# Designing a nanobody against a putative bacterial acetyltransferase

Target sequence: METEVFERYIDLKKPFVATDGERILGYSDLQPDGLIDHFYCHHQFQGQGVGRALMNVIHEKAIEMSLPKLYSYVSITAKPFYHHFGFNIVRENEANVRGVGLKNFLMEKEIG

Starting binder, numbered sequentially: QVQLQESGGGLVQAGGSLRLSCAASGRTSDIDIVGWFRKAPGKEREFVAAIILIGDSTYYADSVKGRFAFSRDNAKNTVYLQMNSLKPEDTAVYYCVALTFEALGTSLGDGYDYWGQGTQVTVSS

Co-folded model of the target and the binder:
């Protein structure tokens, strides 16, 4: 499967979109301060390289922007994914999602 | 749950214009992305365009850049695809898709897509 990621300049907070040409497989972003605010993969395409493709583009942009680190508020089910890419847990956090408190984790990765 | 209704297709001469509509109902506040794909006889379905509703970022396939443009009416939960300078190779059934994601936290979730039934666009030479 060839995954397309639509790169944009970071200065407009434009997200990265992944597609195989037949459906939208995921999207993510990178904020100027190093926050990954959105990271989503289609539920039927987990583990097929979509997340890797998006994370690779994020890392390339982080280097272009000379960011010292990346960070994200990561769900419990997404922790192994972020660990795989070198992020570490800094602390637990609680988010309000549609009126429900959900535990997530602040995870960070130092950039070279 | 999200339901989509496309409209605005039809027959048009090469060089002409059409505006497709994608009206959403159901849990429309959960929609993050609206996209358009098209399927022509004998070809695979292909990406045409997408809009990410937070921030209104738009994405277009190379074959339609400069000719197609999104707009939307949030009061009607409707996105539009303005299609200008149409070519015979744009002939296809156009499908609207809406993507939602389940946020188990703030920055990551599983995505689910919901598809319309399609609207035929025919461009005669």
């Amino acid at each position: 499967m060839e995954t397309e990621v639509f790169e944009r300049y970071i200065d407009l907070k434009k997200p990265f979109v992944a597609t195989d040409g037949e459906r939208i497989l995921g999207y993510s972003d990178l904020q100027p301060d190093g926050l990954i605010d959105h990271f989503y993969c289609h539920h039927q395409f987990q583990g097929q390289g979509v997340g890797r493709a998006l994370m690779n583009v994020i890392h390339e942009k982080a280097i272009e922007m000379s960011l010292p680190k990346l960070y994200s508020y990561v769900s419990i089910t997404a922790k192994p994914f972020y660990h795989h890419f070198g992020f570490n847990i800094v602390r637990e956090n609680e988010a309000n999602v549609r009126g429900v408190g959900l535990k997530n984790f602040l995870m960070e990765k130092e950039i070279g | 749950q999200v339901q989509l209704q496309e409209s605005g297709g039809g027959l048009v001469q090469a060089g002409g214009s059409l505006r497709l509509s994608c009206a959403a109902s159901g849990r429309t506040s959960d929609i993050d992305i609206v996209g358009w794909f098209r399927k022509a006889p004998g070809k695979e379905r292909e990406f045409v365009a997408a809009i990410i509703l937070i921030g209104d970022s738009t994405y277009y396939a190379d074959s339609v850049k400069g000719r197609f443009a999104f707009s939307r009416d949030n009061a009607k939960n409707t996105v539009y695809l303005q299609m200008n300078s149409l070519k015979p190779e744009d002939t296809a059934v156009y499908y609207c898709v809406a993507l939602t994601f389940e946020a188990l936290g703030t920055s990551l979730g599983d995505g689910y897509d919901y598809w319309g039934q399609g609207t035929q666009v025919t461009v005669s030479s």

All structures and binding outcomes here are computed predictions, with no affinity measurements behind them.

## The CDR3 loop

Problem: Does D113P strengthen the binder's hold on the target?

Solution: No, predicted binding gets weaker. Neither the starting design nor this variant has a reliable pose, so contacts cannot explain why.

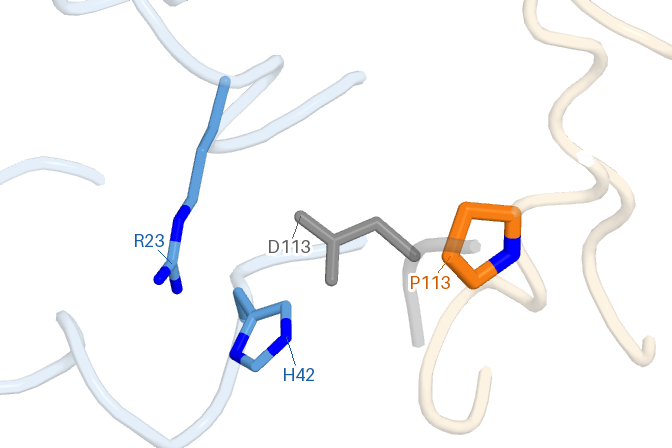
D113P near target Arg23 and His42, with the old side chain gray, the new one orange and target residues blue. Throughout, dashed lines are the polar contacts of just the one model drawn; the text counts only contacts that most of the models share.

Problem: After G111H, does the binder bind more or less avidly?

Solution: Less avidly, the prediction suggests. Histidine adds a polar ring where there was no side chain, but the binder's placement remains uncertain.

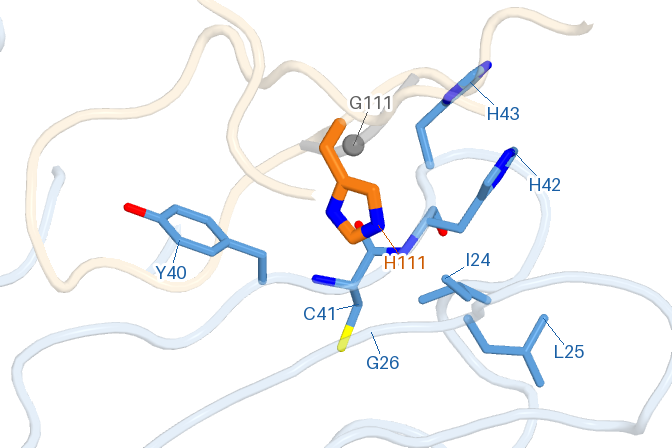
G111H near target Ile24, Tyr40, Cys41 and His43.

Problem: Can I order S107N, G111R and D113E together without losing binding?

Solution: No, binding is expected to drop. No dependable pose emerges, and the three mutations cannot be judged separately.

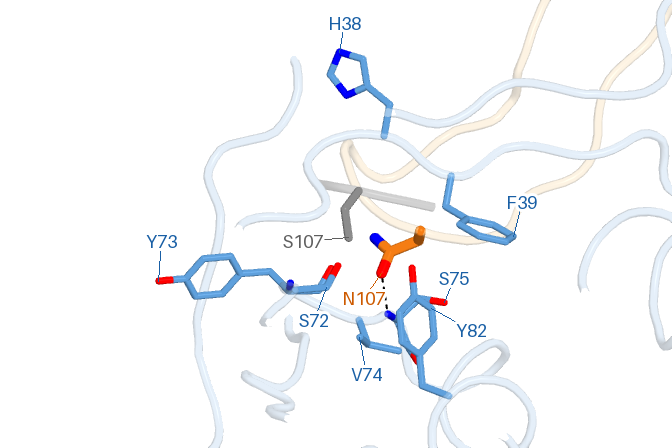
S107N near target Phe39, Ser72, Tyr73 and Tyr82.

## CDR2 and the CDR3 backbone

Problem: Would the S57W variant bind more weakly than the incumbent, still the starting design, or more strongly?

Solution: More strongly, by prediction, and it becomes the incumbent. A credible pose appears, with binder Trp57 in CDR2 resting against target Ile10, Lys13, Lys14 and Pro15. Its broad ring probably covers the proline and the nonpolar lysine stems as serine could not.

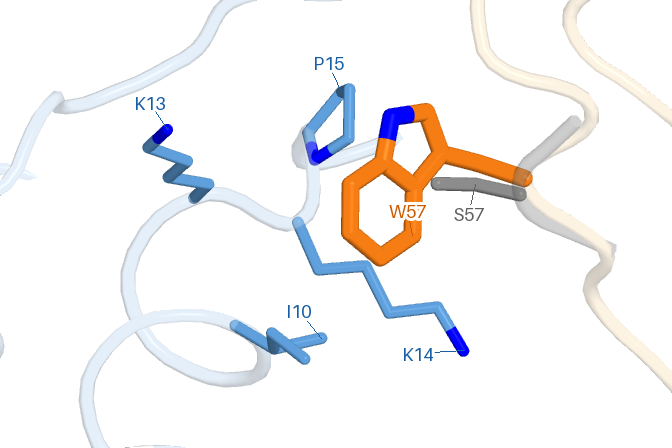
S57W with target Ile10, Lys13, Lys14 and Pro15.

Problem: Is G109L neutral for binding?

Solution: No, it is predicted to be detrimental. Binder Gly109 makes a backbone hydrogen bond with target Cys41, and with leucine the pose becomes uncertain. This close approach may leave no room for a side chain.

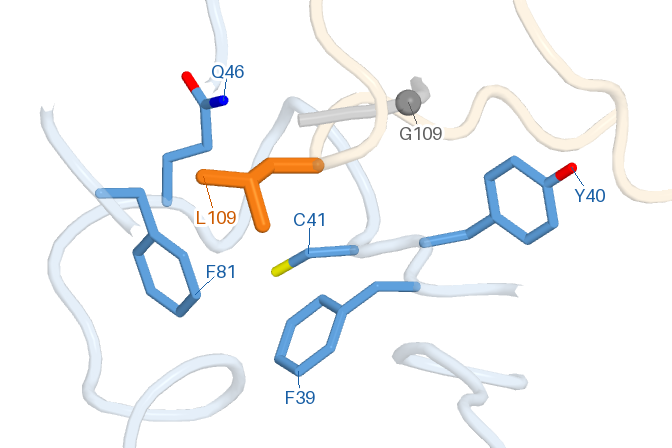
G109L near target Phe39, Tyr40 and Cys41.

Problem: Does D113R tighten the binder's grip?

Solution: No, modelled binding gets much weaker. Binder Asp113 forms a salt bridge with target Arg23 and both touches and hydrogen-bonds to target His42. The variant has no reliable pose, plausibly because reversing the charge turns attraction into repulsion.

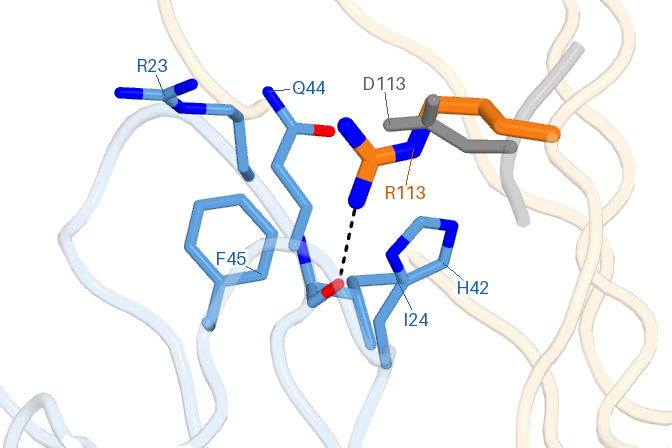
D113R near target Arg23 and His42.

Problem: With G111N, is the target bound more or less avidly?

Solution: Less avidly, as computed. The backbone of binder Gly111 hydrogen-bonds to target Cys41 and His43, whereas asparagine leaves the pose in doubt. A polar amide may suit this spot poorly.

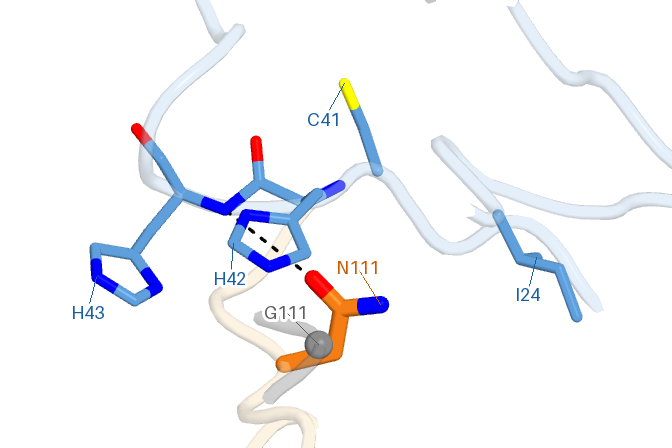
G111N near target Ile24, Cys41, His42 and His43.

Problem: Can I order T106G without worrying about binding?

Solution: Yes, predicted binding improves, and the mutation is kept. Binder Thr106 only grazes target Ser75, while glycine brushes target Tyr73, Ser75 and Asn104. Such light contacts explain little, though glycine's flexibility may help the loop settle.

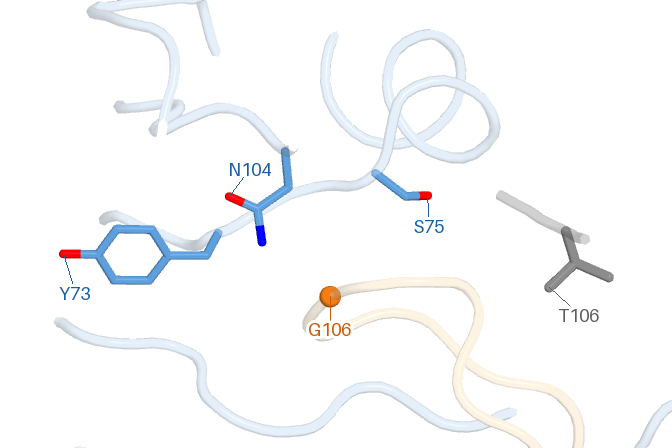
T106G near target Tyr73, Ser75 and Asn104, with the old binder laid onto the new pose.

## Aromatic and aliphatic side chains of the loops

Problem: Would the Y112I variant bind more weakly than the incumbent, or more strongly?

Solution: Far more weakly, by prediction. Tyrosine and isoleucine both lie against target His43, so the contacts do not explain the loss. A flat ring may fit there better than a branched chain.

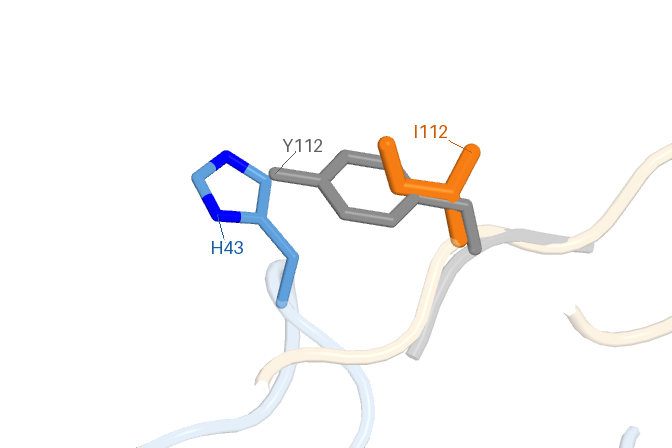
Y112I with target His43.

Problem: Is L108G a neutral change?

Solution: No, it is predicted to be very detrimental. Binder Leu108 nestles against target Phe39, Ala78 and Phe81, and with glycine no trustworthy pose remains. The leucine probably serves as a hydrophobic anchor.

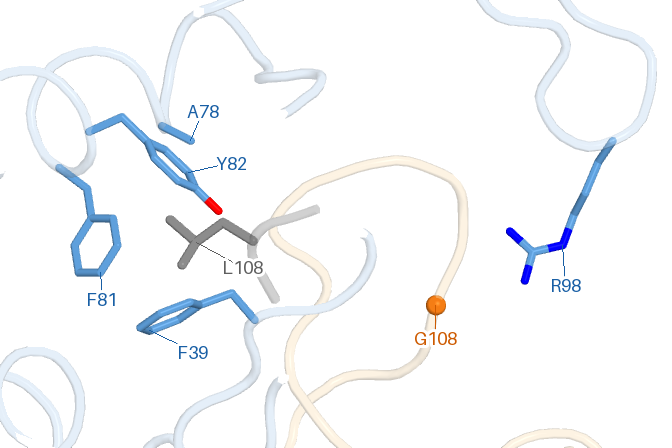
L108G near target Phe39, Ala78 and Phe81, with the variant laid onto the earlier design's pose.

Problem: Does F101I strengthen the hold on the target?

Solution: No, predicted binding weakens. Binder Phe101 touches target Tyr27 and Tyr40, but isoleucine reaches only Tyr40, and binder Leu99 also loses contact with target Ile24. Spanning both tyrosines seems to take the longer, aromatic side chain.

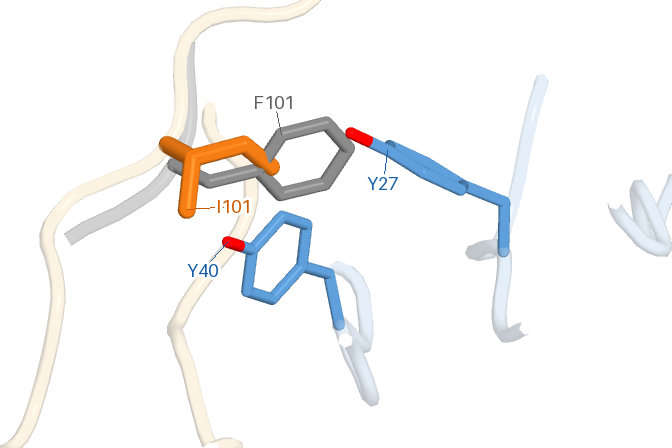
F101I with target Tyr27 and Tyr40.

Problem: After W57M, F101M and G109F together, is binding more or less avid?

Solution: Much less avid, the prediction indicates, and the pose is no longer dependable. The variant removes the rings that meet target Lys13 to Pro15, Tyr27 and Tyr40. It also adds bulk where binder Gly109 bonds to the backbone of target Phe39 and Cys41. Any of these could contribute.

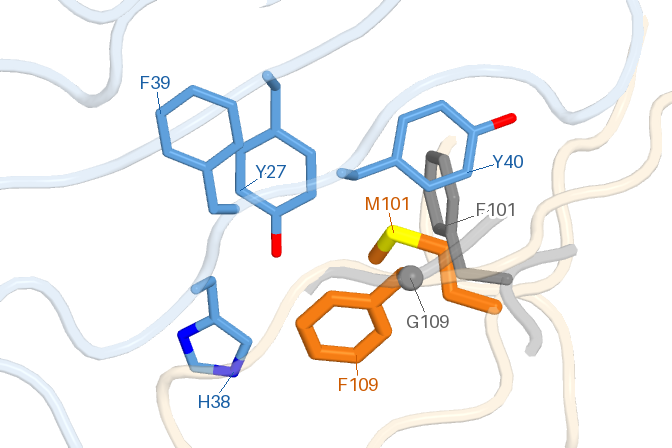
G109F and F101M near target Tyr27, His38, Phe39 and Tyr40.

Problem: Can I safely order Y59F in CDR2?

Solution: No, binding is expected to drop sharply. Binder Tyr59 touches target Lys14 and Val17 and hydrogen-bonds to the target's Pro15 backbone. Phenylalanine loses that bond and instead meets target Phe6, Glu7, Arg8, Pro15 and Val17.

Binder Trp57 and Phe47 also gain contacts, but Trp57 leaves target Lys14 and binder Thr58 loses its backbone hydrogen bond to that lysine. The tyrosine hydroxyl probably holds CDR2 in position.

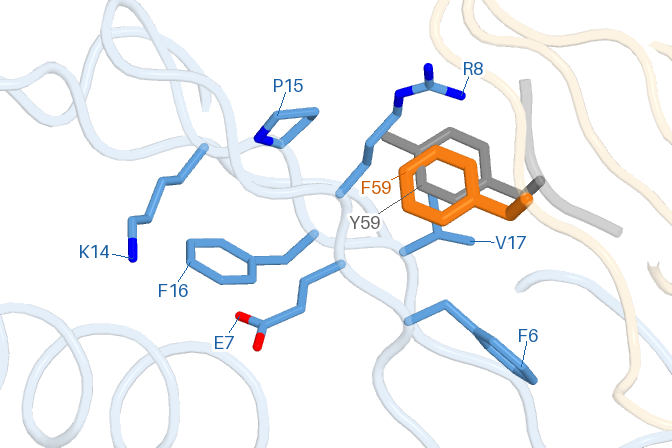
Y59F with target Phe6, Arg8, Lys14, Pro15 and Val17.

Problem: Would the Y112R variant be a weaker or stronger binder than the incumbent?

Solution: Much weaker, as modelled. Arginine retains the contact with target His43, and binder Phe47 gains one with target Gly21, so the contacts leave this loss unexplained too. Both replacements point to a preference for tyrosine.

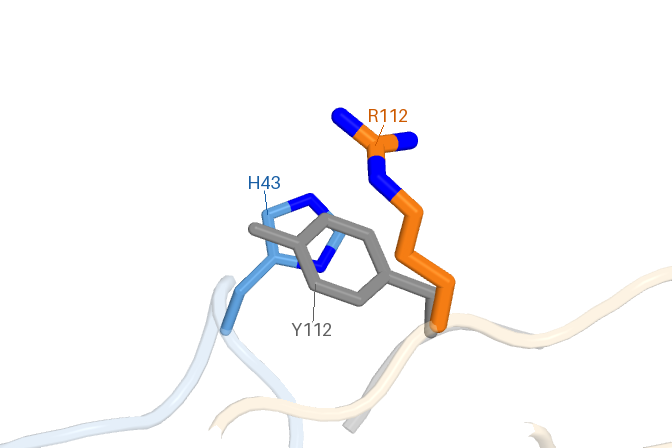
Y112R with target His43.

## Loop contacts along the target's strands

Problem: Is G111L neutral as far as binding goes?

Solution: No, it is predicted to be beneficial, and the variant becomes the incumbent. Leucine keeps glycine's backbone bonds to target Cys41 and His43 and adds packing against target Gly26, Tyr27, Tyr40 and Cys41. The site evidently has room for a side chain, and appears to prefer a nonpolar one, given the losses with histidine and asparagine in earlier designs.

Elsewhere, binder Arg45 and Phe47 gain contacts with target Glu22 and Thr19, respectively, while binder Ile52 leaves target Pro15.

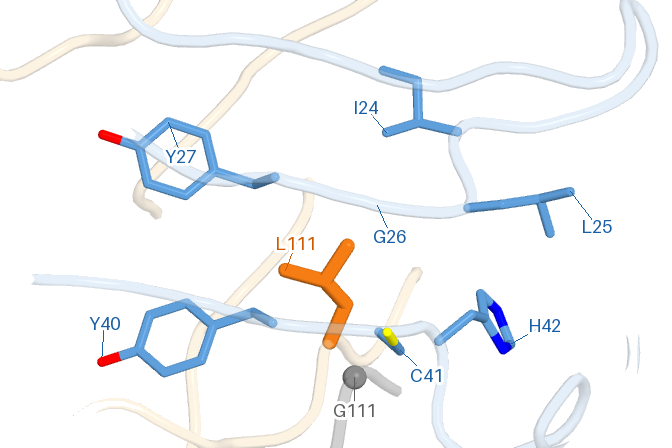
G111L with target Gly26, Tyr27, Tyr40 and Cys41.

Problem: Does Y59V improve the binder's hold?

Solution: No, computed binding gets weaker. Binder Tyr59 lies against target Lys14, Pro15 and Val17 and bonds to the Pro15 backbone, while valine, presumably too short, makes no lasting contact. Binder Thr58 again loses its bond to target Lys14, although binder Leu111 picks up target His42.

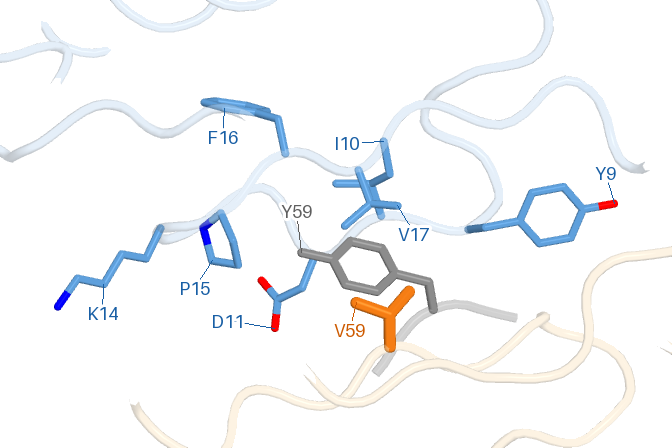
Y59V near target Lys14, Pro15 and Val17.

Problem: After I52V, L99V and D110S together, does the binder bind more or less avidly?

Solution: More avidly, by prediction, and all three are kept. Binder Val52 retains target Tyr27 and adds Pro15, and binder Val99 stays on target Ile24. Binder Ser110 still touches target His43 but lacks aspartate's hydrogen bond to target Gln46.

Binder Leu111 trades its packing on target Cys41 for Ile24 and His42, and binder Ile33 leaves target Tyr27. Smaller side chains may let the surfaces fit more closely, but no single mutation can be credited.

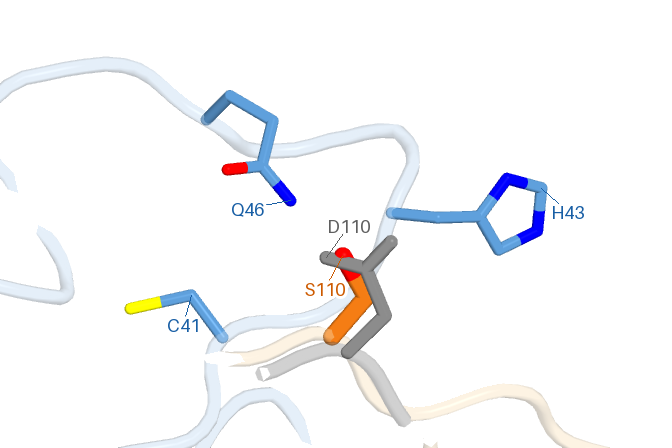
D110S near target Cys41, His43 and Gln46.

Problem: Can I order Y59E without risking binding?

Solution: No, predicted binding drops. Glutamate keeps only the contact with target Phe6, giving up Lys14, Val17 and both the packing and the bond at Pro15. Binder Glu46, Phe47 and Thr58 lose interactions with target Gly21, Thr19 and Lys14, respectively. Unlike tyrosine's hydroxyl, a charged carboxylate cannot donate a hydrogen bond to a backbone carbonyl, which may be why polarity alone falls short.

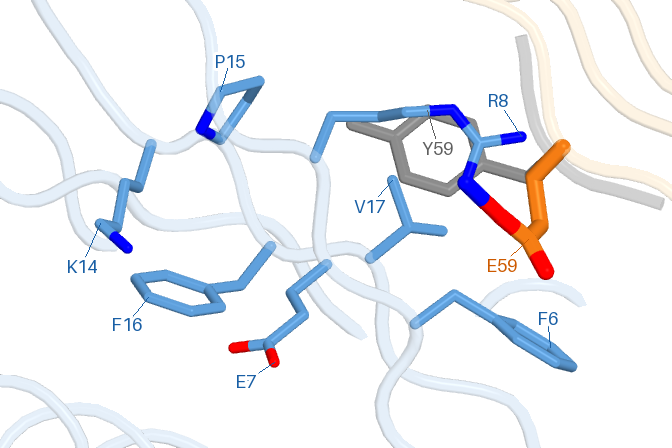
Y59E with target Phe6, Lys14, Pro15 and Val17.

## The whole interface

The best design overall carries I52V, S57W, L99V, T106G, D110S and G111L. It has a confidently modelled interface and is predicted to bind far better than the start.

Final binder: QVQLQESGGGLVQAGGSLRLSCAASGRTSDIDIVGWFRKAPGKEREFVAAIVLIGDWTYYADSVKGRFAFSRDNAKNTVYLQMNSLKPEDTAVYYCVAVTFEALGGSLGSLYDYWGQGTQVTVSS

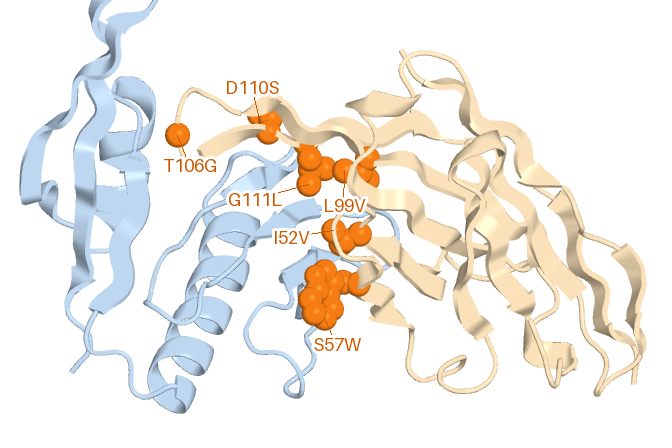
The final complex, with the target pale blue, the binder pale orange and side chains that differ from the start as orange spheres.

In CDR3, the predictions favor a backbone that pairs with target Phe39, Cys41, His43 and Tyr73 through binder positions 107, 109 and 111, with glycine at 106 and 109. They favor leucine at 108 for the target's Phe39, Ala78 and Phe81 patch, and leucine at 111 against target Ile24, Gly26 and Tyr40. Binder Phe101 spans target Tyr27 and Tyr40, binder Tyr112 meets target His43, and binder Asp113 supplies a negative charge for target Arg23.

In CDR2, they favor tryptophan at 57 over target Lys13 to Pro15, and tyrosine at 59 for both its ring and its hydroxyl. The smaller binder residues at 52, 99 and 110 are supported only as a set. Framework residues, including binder Phe37, Phe47 and Trp115, cover the target's Thr19 to Ile24 stretch, though no variant tests them.

The changes to avoid, on these predictions, are bulk at binder position 109, polar side chains at 111, positive charge at 113, and replacement of Tyr59, Phe101, Leu108 or Tyr112.